# Substitutions in a minibinder against a PIN family protein

The target is a putative toxin component of a toxin-antitoxin system, a PIN family protein from an unclassified Candidatus Margulisiibacteriota bacterium. The site spans a helical surface and an adjoining loop, with both hydrophobic and charged side chains.

Target sequence: MRIVLDNNVIVSAFIFKGQSLNFLKKNVSNNDITIITCREIIDELVRILSYPKFNLSPQNIKDILHWYINNTLLVYIDEYIEVVAADPSDNIFISCAVEGNASYIISGDKHLLNLQKFRNVIITSQNKFFP

The starting binder, a 94-residue minibinder: MRKKYLKYLEKAYKDLLEFYEKNKDKMTKEEKAKKIAKIFELKKFIRRLKRGEPVSSKQLASQFKYFADLLEAMGNSDYKEFVEEYKKIKKELQ

Predicted starting complex, target first:
């Protein structure tokens, strides 16, 4: 099964740890789950990790990116899907999920969660995801 | 065919590392993180090809286009070889 992670899941796991970190460890170790990503998602993650408020060192950012890239499958987006014109980042996650044949997008974002579903892709929170 | 592509990609990897090491003291935190992510992406793609993992012609064309643009932005004339490979692969997809 293929899933897409909202970047907030990654940020929560590595900066605030706790349940989000346990969520990542569980799903990375599950042979039945593949976490997919794309360059556009990676670019957004780089931007978020660079925000001064997180006070991450260059080495911290390097370690997070090394883990992320090595534990995800890179999907090339051939066709960008615009679901919501007001939020380009939501469209990136949906486009990645559709191109990569993902079953789920895991997000804490209200706008994505309110969609509930896009085509065959289910949008849910990490607390409600039981593969 | 894979050996030829690996030669180009390994050269790009070395050039990207050299550019980063030479210029990192002049980069912002975000610029460093961007370059590091591209280095890790390229290293992972090279490893995938070395293992013989399947890569579609569409994915291969995308990688050559991507790294051609990156090398061009760095002022590295090797981008021209990547553009030529991109064109060949794209023609075969038709």
């Amino acid at each position: 099964m293929r899933i897409v992670l909202d970047n907030n899941v990654i940020v929560s796991a590595f900066i605030f740890k706790g349940q989000s970190l346990n969520f990542l460890k569980k799903n990375v170790s599950n042979n039945d789950i593949t976490i997919i990503t794309c360059r556009e998602i990676i670019d957004e993650l780089v931007r978020i990790l660079s925000y001064p408020k997180f006070n991450l060192s260059p080495q911290n950012i390097k370690d997070i990116l090394h883990w992320y890239i090595n534990n995800t499958l890179l999907v090339y987006i051939d066709e960008y899907i615009e679901v919501v014109a007001a939020d380009p980042s939501d469209n990136i996650f949906i486009s990645c999920a559709v191109e990569g044949n993902a079953s789920y997008i895991i997000s804490g974002d209200k706008h994505l969660l309110n969609l509930q579903k896009f085509r065959n892709v289910i949008i849910t929170s990490q607390n409600k995801f039981f593969p | 065919m894979r050996k030829k592509y690996l030669k180009y990609l390994e050269k790009a990897y070395k050039d990207l590392l050299e550019f980063y090491e030479k210029n990192k003291d002049k980069m912002t935190k975000e610029e460093k993180a961007k370059k590091i992510a591209k280095i890790f992406e390229l290293k992972k793609f090279i490893r995938r090809l070395k293992r013989g993992e399947p890569v579609s012609s569409k994915q291969l064309a995308s990688q050559f286009k991507y790294f051609a643009d990156l090398l061009e932005a760095m002022g590295n004339s090797d981008y021209k070889e990547f553009v030529e490979e991109y064109k060949k692969i794209k023609k075969e997809l038709q």

All structures and binding outcomes here are computed predictions, with no measurements behind them. Each trial alters the parent sequence, meaning the best binder so far, and is judged against it.

## Helices 2 and 3 of the binder

Trial 1 combines p.Glu30Leu, p.Lys44Val and p.Phe45Leu. The predicted verdict is an improved binder, and it becomes the parent sequence. Leu30 keeps the glutamate's packing against target Arg47 and Ser50 and also reaches Val46. Val44 stays against target Ile69 but gives up the lysine's backbone hydrogen bonds, while Leu45 just grazes target Tyr76. Better hydrophobic matching may be responsible, though no single substitution can be credited.

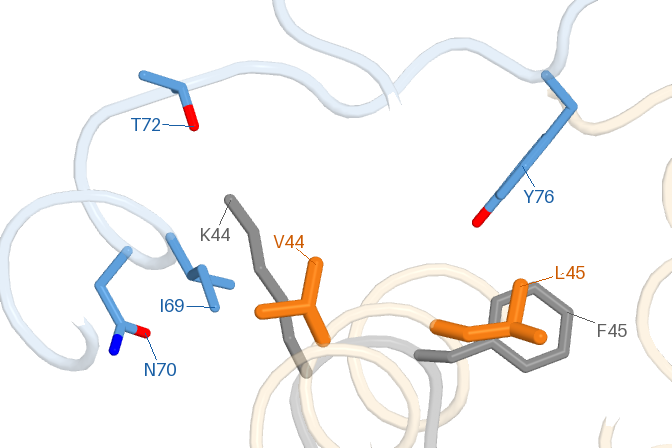
Substitutions p.Lys44Val and p.Phe45Leu near target Ile69, Asn70, Thr72 and Tyr76, with old side chains gray, new ones orange and target residues blue. Each close-up shows one of several predicted models, with close polar atoms joined by dashes; the text counts only contacts that most of the models share.

Trial 2 makes p.Leu45Val, p.Arg47Asn and p.Tyr66Glu. In silico, these should lower affinity sharply. Binder Asn47 loses the arginine's hydrogen bond to target Asn70, and Val45 no longer brushes target Tyr76; both are shorter than the residues they replace. Glu66 still lies against target Arg39, but placing an opposite charge there does not rescue the combination.

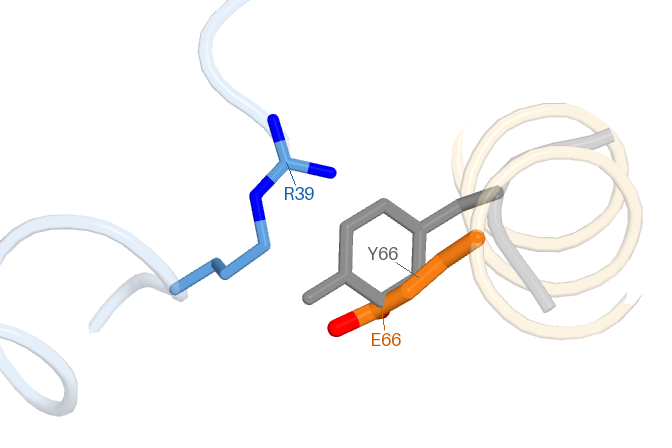
Substitution p.Tyr66Glu beside target Arg39.

Trial 3 tests p.Phe64Tyr. For this variant, binding probably improves, and the substitution is carried forward. Neither ring makes lasting contact with the target, so the effect is presumably indirect. Binder Lys58 switches its salt bridge from target Asp78 to Glu99, binder Gln59 gains a hydrogen bond to that same glutamate, and binder Tyr66 meets target Tyr76. A salt bridge from binder Lys38 to target Asp43 disappears.

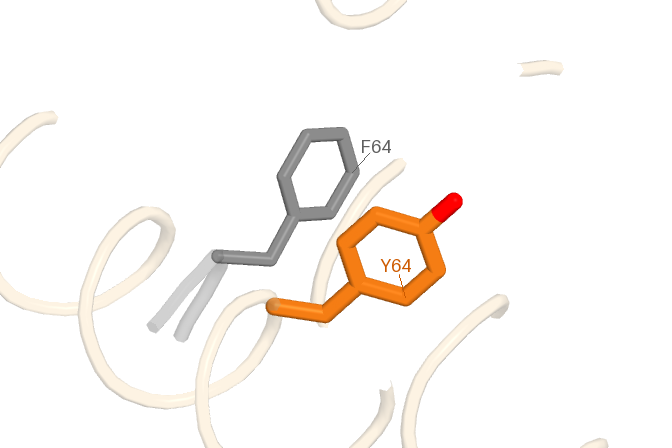
Substitution p.Phe64Tyr, with the old binder laid onto the new pose and no target residue near enough to draw.

Trial 4 evaluates p.Lys29His with p.Ala37Ser. The computed verdict is a large loss. His29 keeps the hydrogen bond to the backbone of target Leu56 and the packing on Ile61, adding Ser50 and Pro58. Ser37, like the alanine, lightly touches target Ile42, Val46, Leu65 and Ile69. The contacts show no obvious damage, although a hydroxyl in such hydrophobic surroundings may be costly.

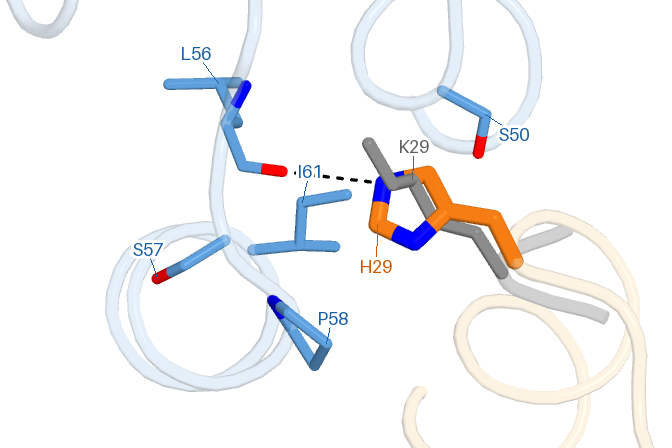
Substitution p.Lys29His among target Ser50, Leu56, Pro58 and Ile61.

In trial 5, the p.Lys58Asn variant is expected to lose much of its affinity. Asn58 packs against target Val75 and Tyr76 and forms hydrogen bonds to the Tyr76 backbone and Glu99. However, the salt bridge is gone, and binder Gln59 loses its own bonds to those same partners. The asparagine appears to displace its neighbor's interactions while giving up a useful charge.

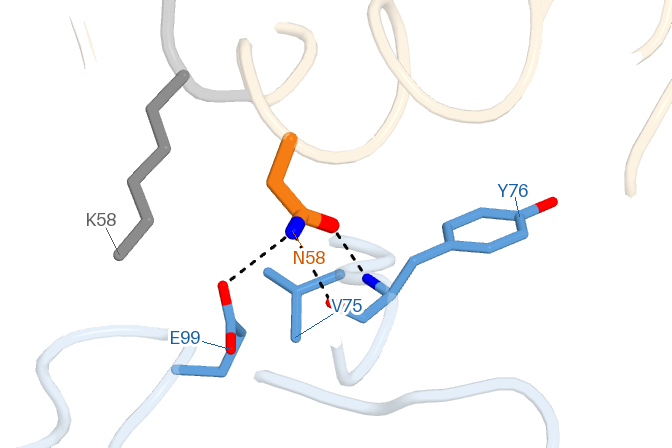
Substitution p.Lys58Asn by target Val75, Tyr76 and Glu99, with the old binder laid onto the new pose.

In trial 6, the p.Ala33Gly variant's predicted affinity decreases. Ala33 lightly touches target Val46, Ser50, Ile61 and Leu65, whereas glycine stays near only Val46 and Leu65. Removing the methyl group probably leaves a small gap, and glycine also tends to destabilize a helix.

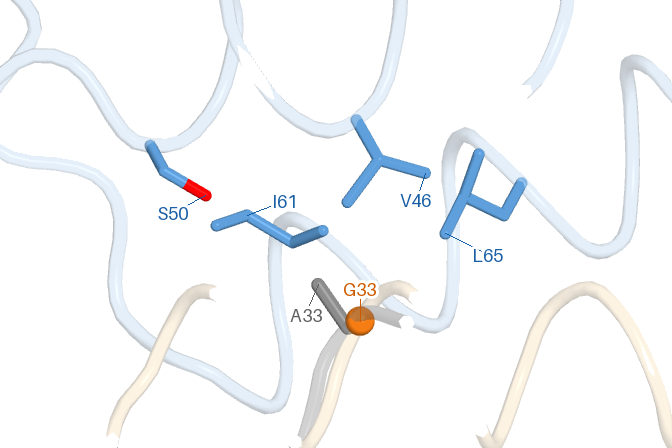
Substitution p.Ala33Gly facing target Val46, Ser50, Ile61 and Leu65.

Trial 7 brings together p.Arg48Lys, p.Lys58Arg and p.Gln59Arg. The predicted verdict is a severely impaired binder. In the parent sequence, Arg48 bonds to the backbone of target Leu74, while binder Lys58 and Gln59 both engage target Glu99. The variant cannot be placed reliably, so its contacts are unknown. Adjacent arginines might crowd this arrangement despite their suitable charge.

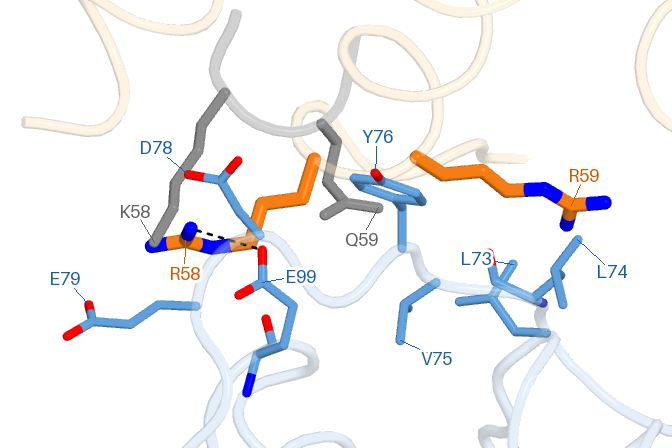
Substitutions p.Gln59Arg and p.Lys58Arg near target Val75, Tyr76, Asp78 and Glu99.

## The middle of helix 2 and its neighbors

Trial 8 introduces p.Phe40Gln. In silico, this should weaken binding greatly. Phe40 lies across target Lys62, Leu65, His66 and Ile69, while glutamine retains only His66 and Ile69. A broad ring can cover both hydrophobic residues and the hydrocarbon stem of a lysine, which a narrow polar side chain probably cannot.

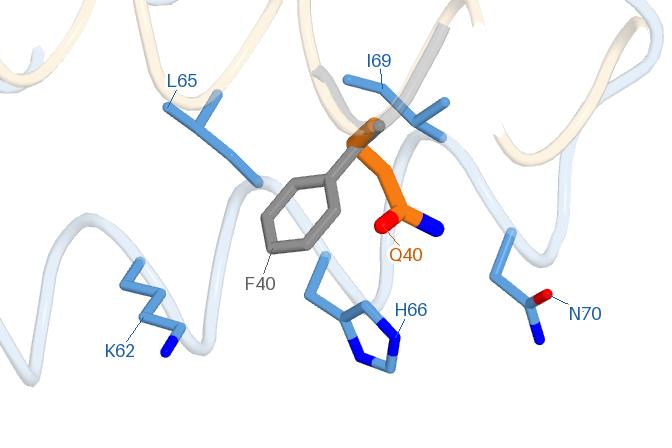
Substitution p.Phe40Gln against target Lys62, Leu65, His66 and Ile69.

Trial 9 combines p.Ala33Gly, p.Glu41Gln and p.Tyr66His. Binding probably deteriorates badly, and no dependable pose emerges. The glycine is already unfavorable alone. Gln41 also removes the charge that pairs with target Arg39, and position 66 loses the tyrosine that rests against target Arg39 and Tyr76. Their separate shares cannot be resolved.

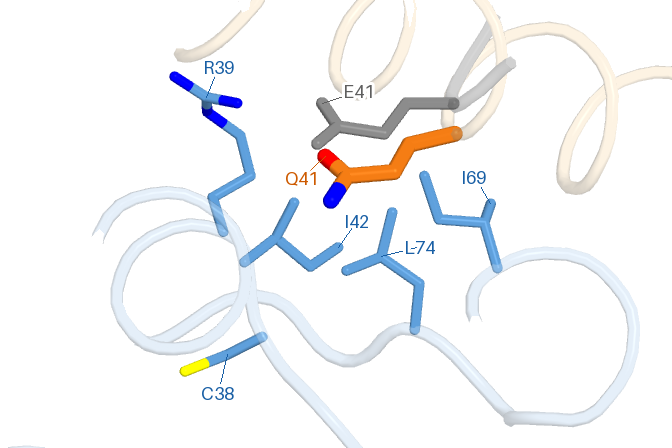
Substitution p.Glu41Gln near target Arg39, Ile42 and Leu74, with the variant laid onto the earlier design's pose.

Trial 10 evaluates p.Glu41Gln with p.Lys58Tyr. The computed verdict is a heavy loss. Gln41 packs on target Ile69 instead of engaging Arg39, Ile42 and Leu74. Tyr58 reaches target Gly100 and the Glu99 backbone, but cannot form a salt bridge, and binder Gln59 again loses its hydrogen bonds. The new contacts seem poor compensation for the lost charge pairs.

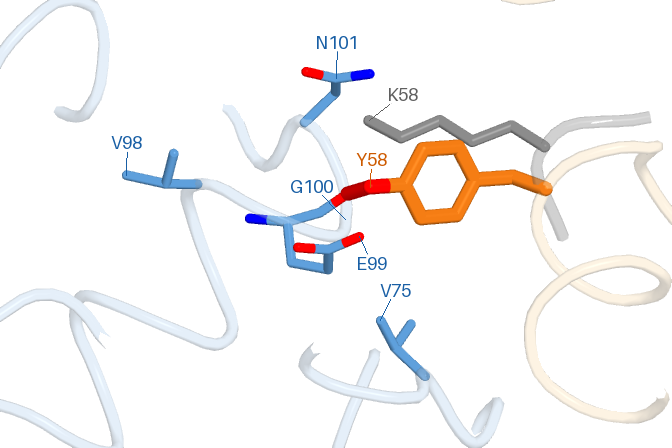
Substitution p.Lys58Tyr near target Glu99 and Gly100, with the old binder laid onto the new pose.

In trial 11, the p.Val44Leu variant is expected to lose affinity steeply. Valine makes only light contact with target Ile69 and Asn70, yet leucine leaves the complex without a credible pose. Size alone is an incomplete explanation, since the longer lysine fits here in the starting binder. Leucine's branching, further from the backbone than valine's, may be awkward.

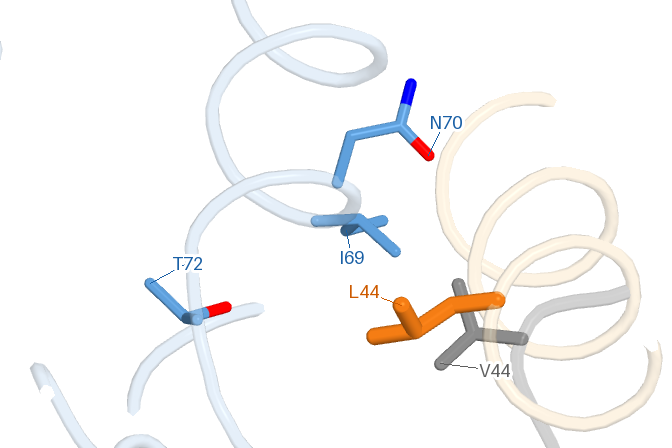
Substitution p.Val44Leu beside target Ile69, Asn70 and Thr72.

In trial 12, the p.Glu41Asp variant's predicted affinity falls sharply, and its placement is uncertain. Aspartate preserves the charge but is one methylene shorter. Glutamate's length may be what lets it pair with target Arg39 while packing against Ile42 and Leu74.

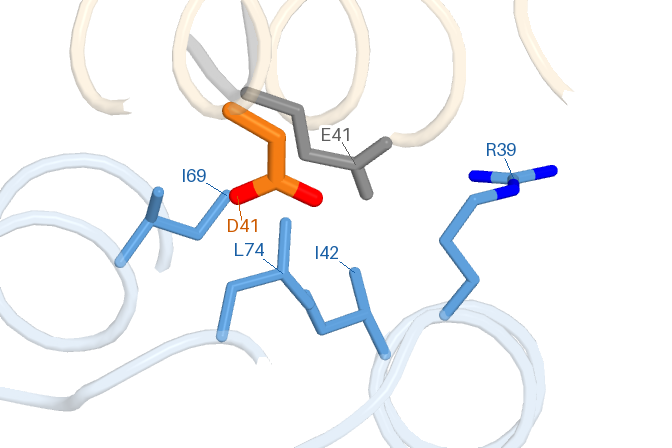
Substitution p.Glu41Asp near target Arg39, Ile42 and Leu74, with the variant laid onto the earlier design's pose.

## Around the target's Tyr76

Trial 13 pairs p.Val55Ile with p.Ser62Met. The predicted verdict is a stronger binder, and both substitutions join the parent sequence. Position 55, in a binder loop, stays clear of the target. Met62 keeps the serine's contact with target Tyr76 and extends to Asp78, while binder Glu41 leaves target Ile42 and gains a hydrogen bond to Tyr76. Methionine's flexible, nonpolar chain suits an aromatic neighbor, but an indirect contribution from Ile55 remains possible.

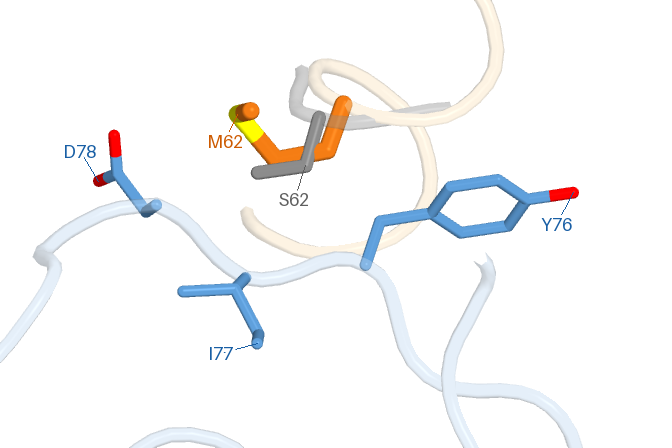
Substitution p.Ser62Met alongside target Tyr76, Ile77 and Asp78.

Trial 14 makes p.Ala33Glu, p.Glu41Ala and p.Gln63Val. In silico, these should reduce affinity drastically, and no trustworthy pose results. Ala41 cannot supply the glutamate's hydrogen bond to target Tyr76, and valine replaces a glutamine that packs on the same ring. Glu33 would bring a charge into a close, mostly hydrophobic spot. Any of these could contribute.

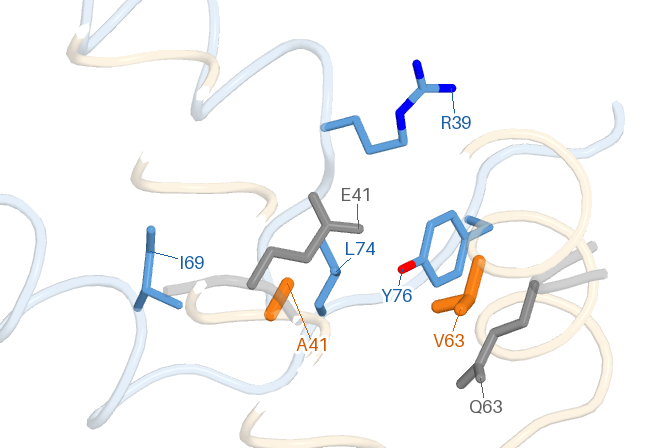
Substitutions p.Glu41Ala and p.Gln63Val near target Arg39, Leu74 and Tyr76, with the variant laid onto the earlier design's pose.

Trial 15 tests p.Tyr66His alone. Binding probably persists about unchanged, and the parent sequence keeps its tyrosine. The binder's histidine preserves packing against target Arg39 and Tyr76 and adds a hydrogen bond to Arg39. Either ring seems adequate, which suggests that the other substitutions drive the loss in trial 9, although the parent sequence differs.

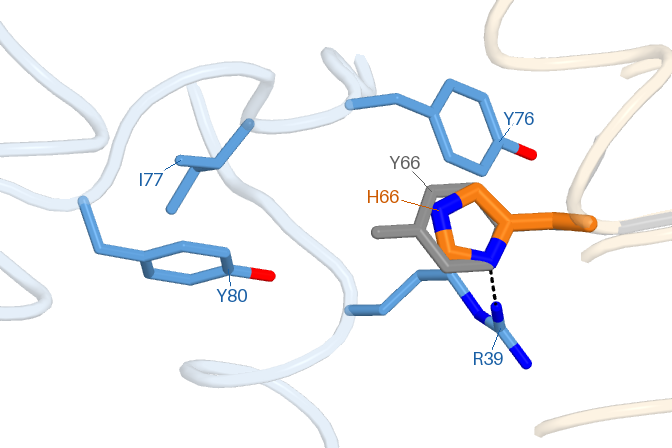
Substitution p.Tyr66His near target Arg39, Tyr76 and Tyr80.

Trial 16 evaluates p.Lys38Glu, p.Leu45Lys and p.Gln63Leu. The computed verdict is a major loss, with no reliable pose. Binder Lys38 sits near the like-charged target Arg39, so reversing its charge looks attractive in isolation. But binder Leu45 and Gln63 both border target Tyr76, and replacing them, especially with a charge at 45, may outweigh any benefit.

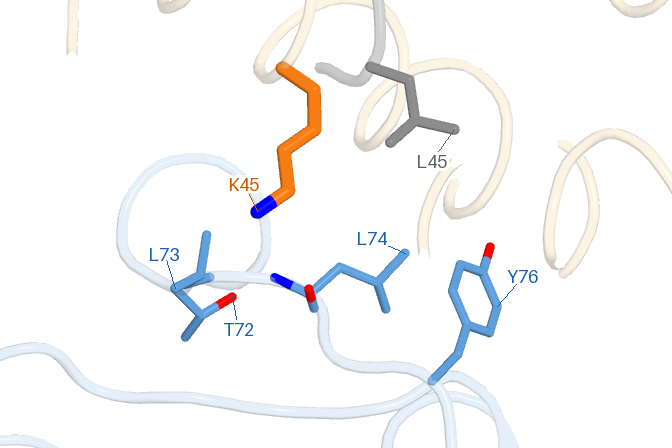
Substitution p.Leu45Lys near target Leu73, Leu74 and Tyr76.

## The target's helical face and loop

In trial 17, the variant with p.Ala33Val, p.Ile36Trp and p.Met62His is expected to bind far more weakly. Val33 presses against target Val46, Pro58, Ile61 and Lys62, and Trp36 extends from target Lys62 to Leu65 and His66. His62 stays on target Tyr76 and bonds to Asp78. Meanwhile, binder Lys29 loses target Ile61, and binder Leu30 loses target Val46 and Arg47. The added bulk may lever the start of helix 2 out of place.

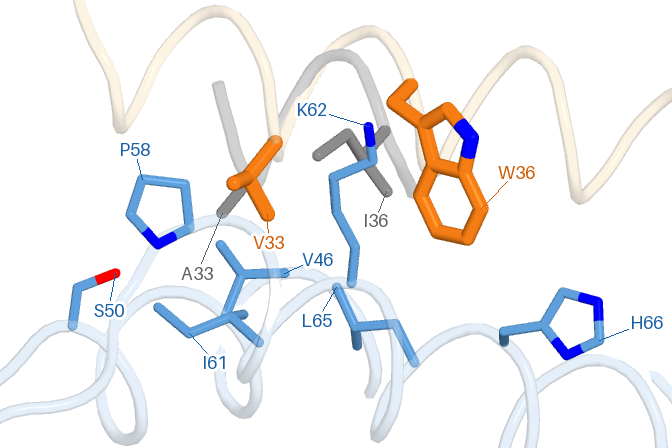
Substitutions p.Ala33Val and p.Ile36Trp facing target Val46, Ile61, Lys62, Leu65 and His66.

In trial 18, with p.Lys58Asn and p.Gln59Met, predicted affinity drops steeply. Asn58 again replaces the salt bridge to target Glu99 with hydrogen bonds. Met59 packs on target Leu74 and Val75 but lacks the amide that links glutamine to Glu99 and the Tyr76 backbone. Binder Glu41 also loses its bond to target Tyr76. The result echoes trial 5, so the asparagine alone may account for much of it.

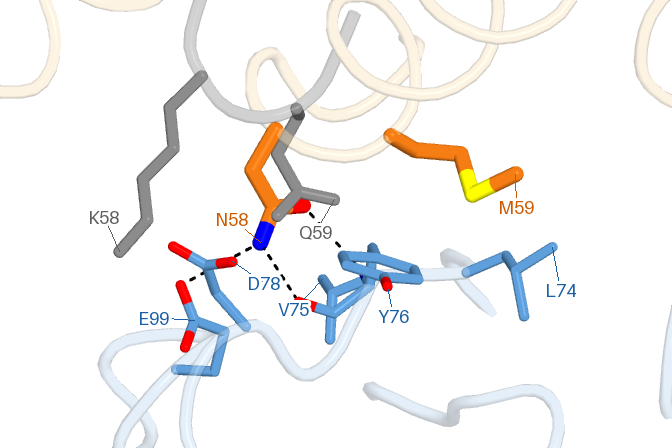
Substitutions p.Gln59Met and p.Lys58Asn along target Leu74, Val75, Tyr76 and Glu99.

Trial 19 pairs p.Lys32Arg with p.Gln59His. The predicted verdict is an impaired binder. Arg32 merely grazes target Pro58, as the lysine does. His59 only brushes target Tyr76 and Glu99, without the glutamine's hydrogen bonds, and binder Glu41 lets go of target Leu74 and Tyr76. Position 59 is the likelier cause, though it is not tested alone.

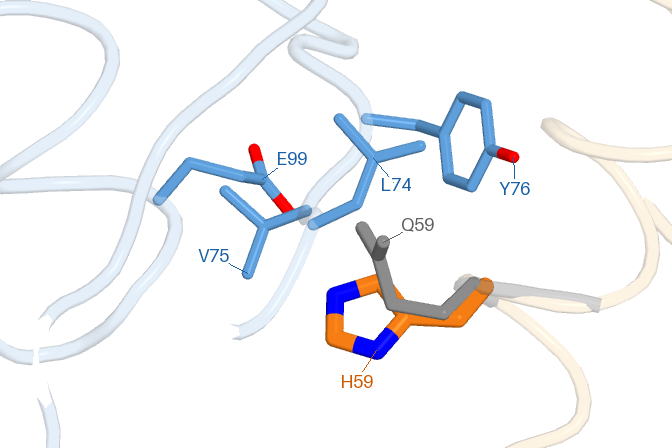
Substitution p.Gln59His near target Val75, Tyr76 and Glu99.

## The interface as a whole

The best design comes from trial 13 and carries p.Glu30Leu, p.Lys44Val, p.Phe45Leu, p.Val55Ile, p.Ser62Met and p.Phe64Tyr. It is predicted to bind far better than the starting binder, with a confidently modelled interface.

Its sequence: MRKKYLKYLEKAYKDLLEFYEKNKDKMTKLEKAKKIAKIFELKVLIRRLKRGEPISSKQLAMQYKYFADLLEAMGNSDYKEFVEEYKKIKKELQ

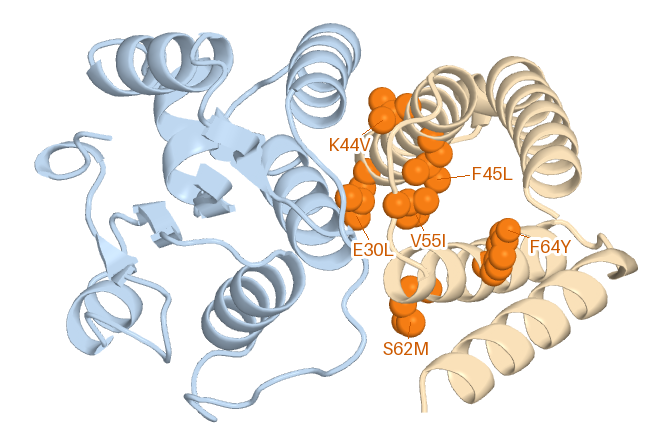
The final complex, with the target pale blue, the binder pale orange and side chains that differ from the start as orange spheres.

Against the target's helical face, from Val46 to Ile69, the predictions favor closely fitted hydrophobic side chains: the binder's broad Phe40, small Ala33 and compact Val44, accompanied by Leu30. At the edges, binder Lys29 and Arg47 supply hydrogen bonds to the target's Leu56 backbone and Asn70.

Around target Tyr76 and Glu99, the predictions favor polar groups with the right reach: a full-length glutamate at binder position 41, a positive lysine at 58 and a glutamine amide at 59. Binder Met62, Gln63 and a tyrosine or histidine at 66 pack around target Tyr76, while tyrosine at binder position 64 seems to help indirectly.

The single substitutions to avoid in the binder are glycine at 33, glutamine at 40, aspartate at 41, leucine at 44 and asparagine at 58. Extra bulk at 33 and 36 and replacements for Gln59 are also disfavored, though only in combinations. New contacts offer little predicted benefit when they displace these existing interactions.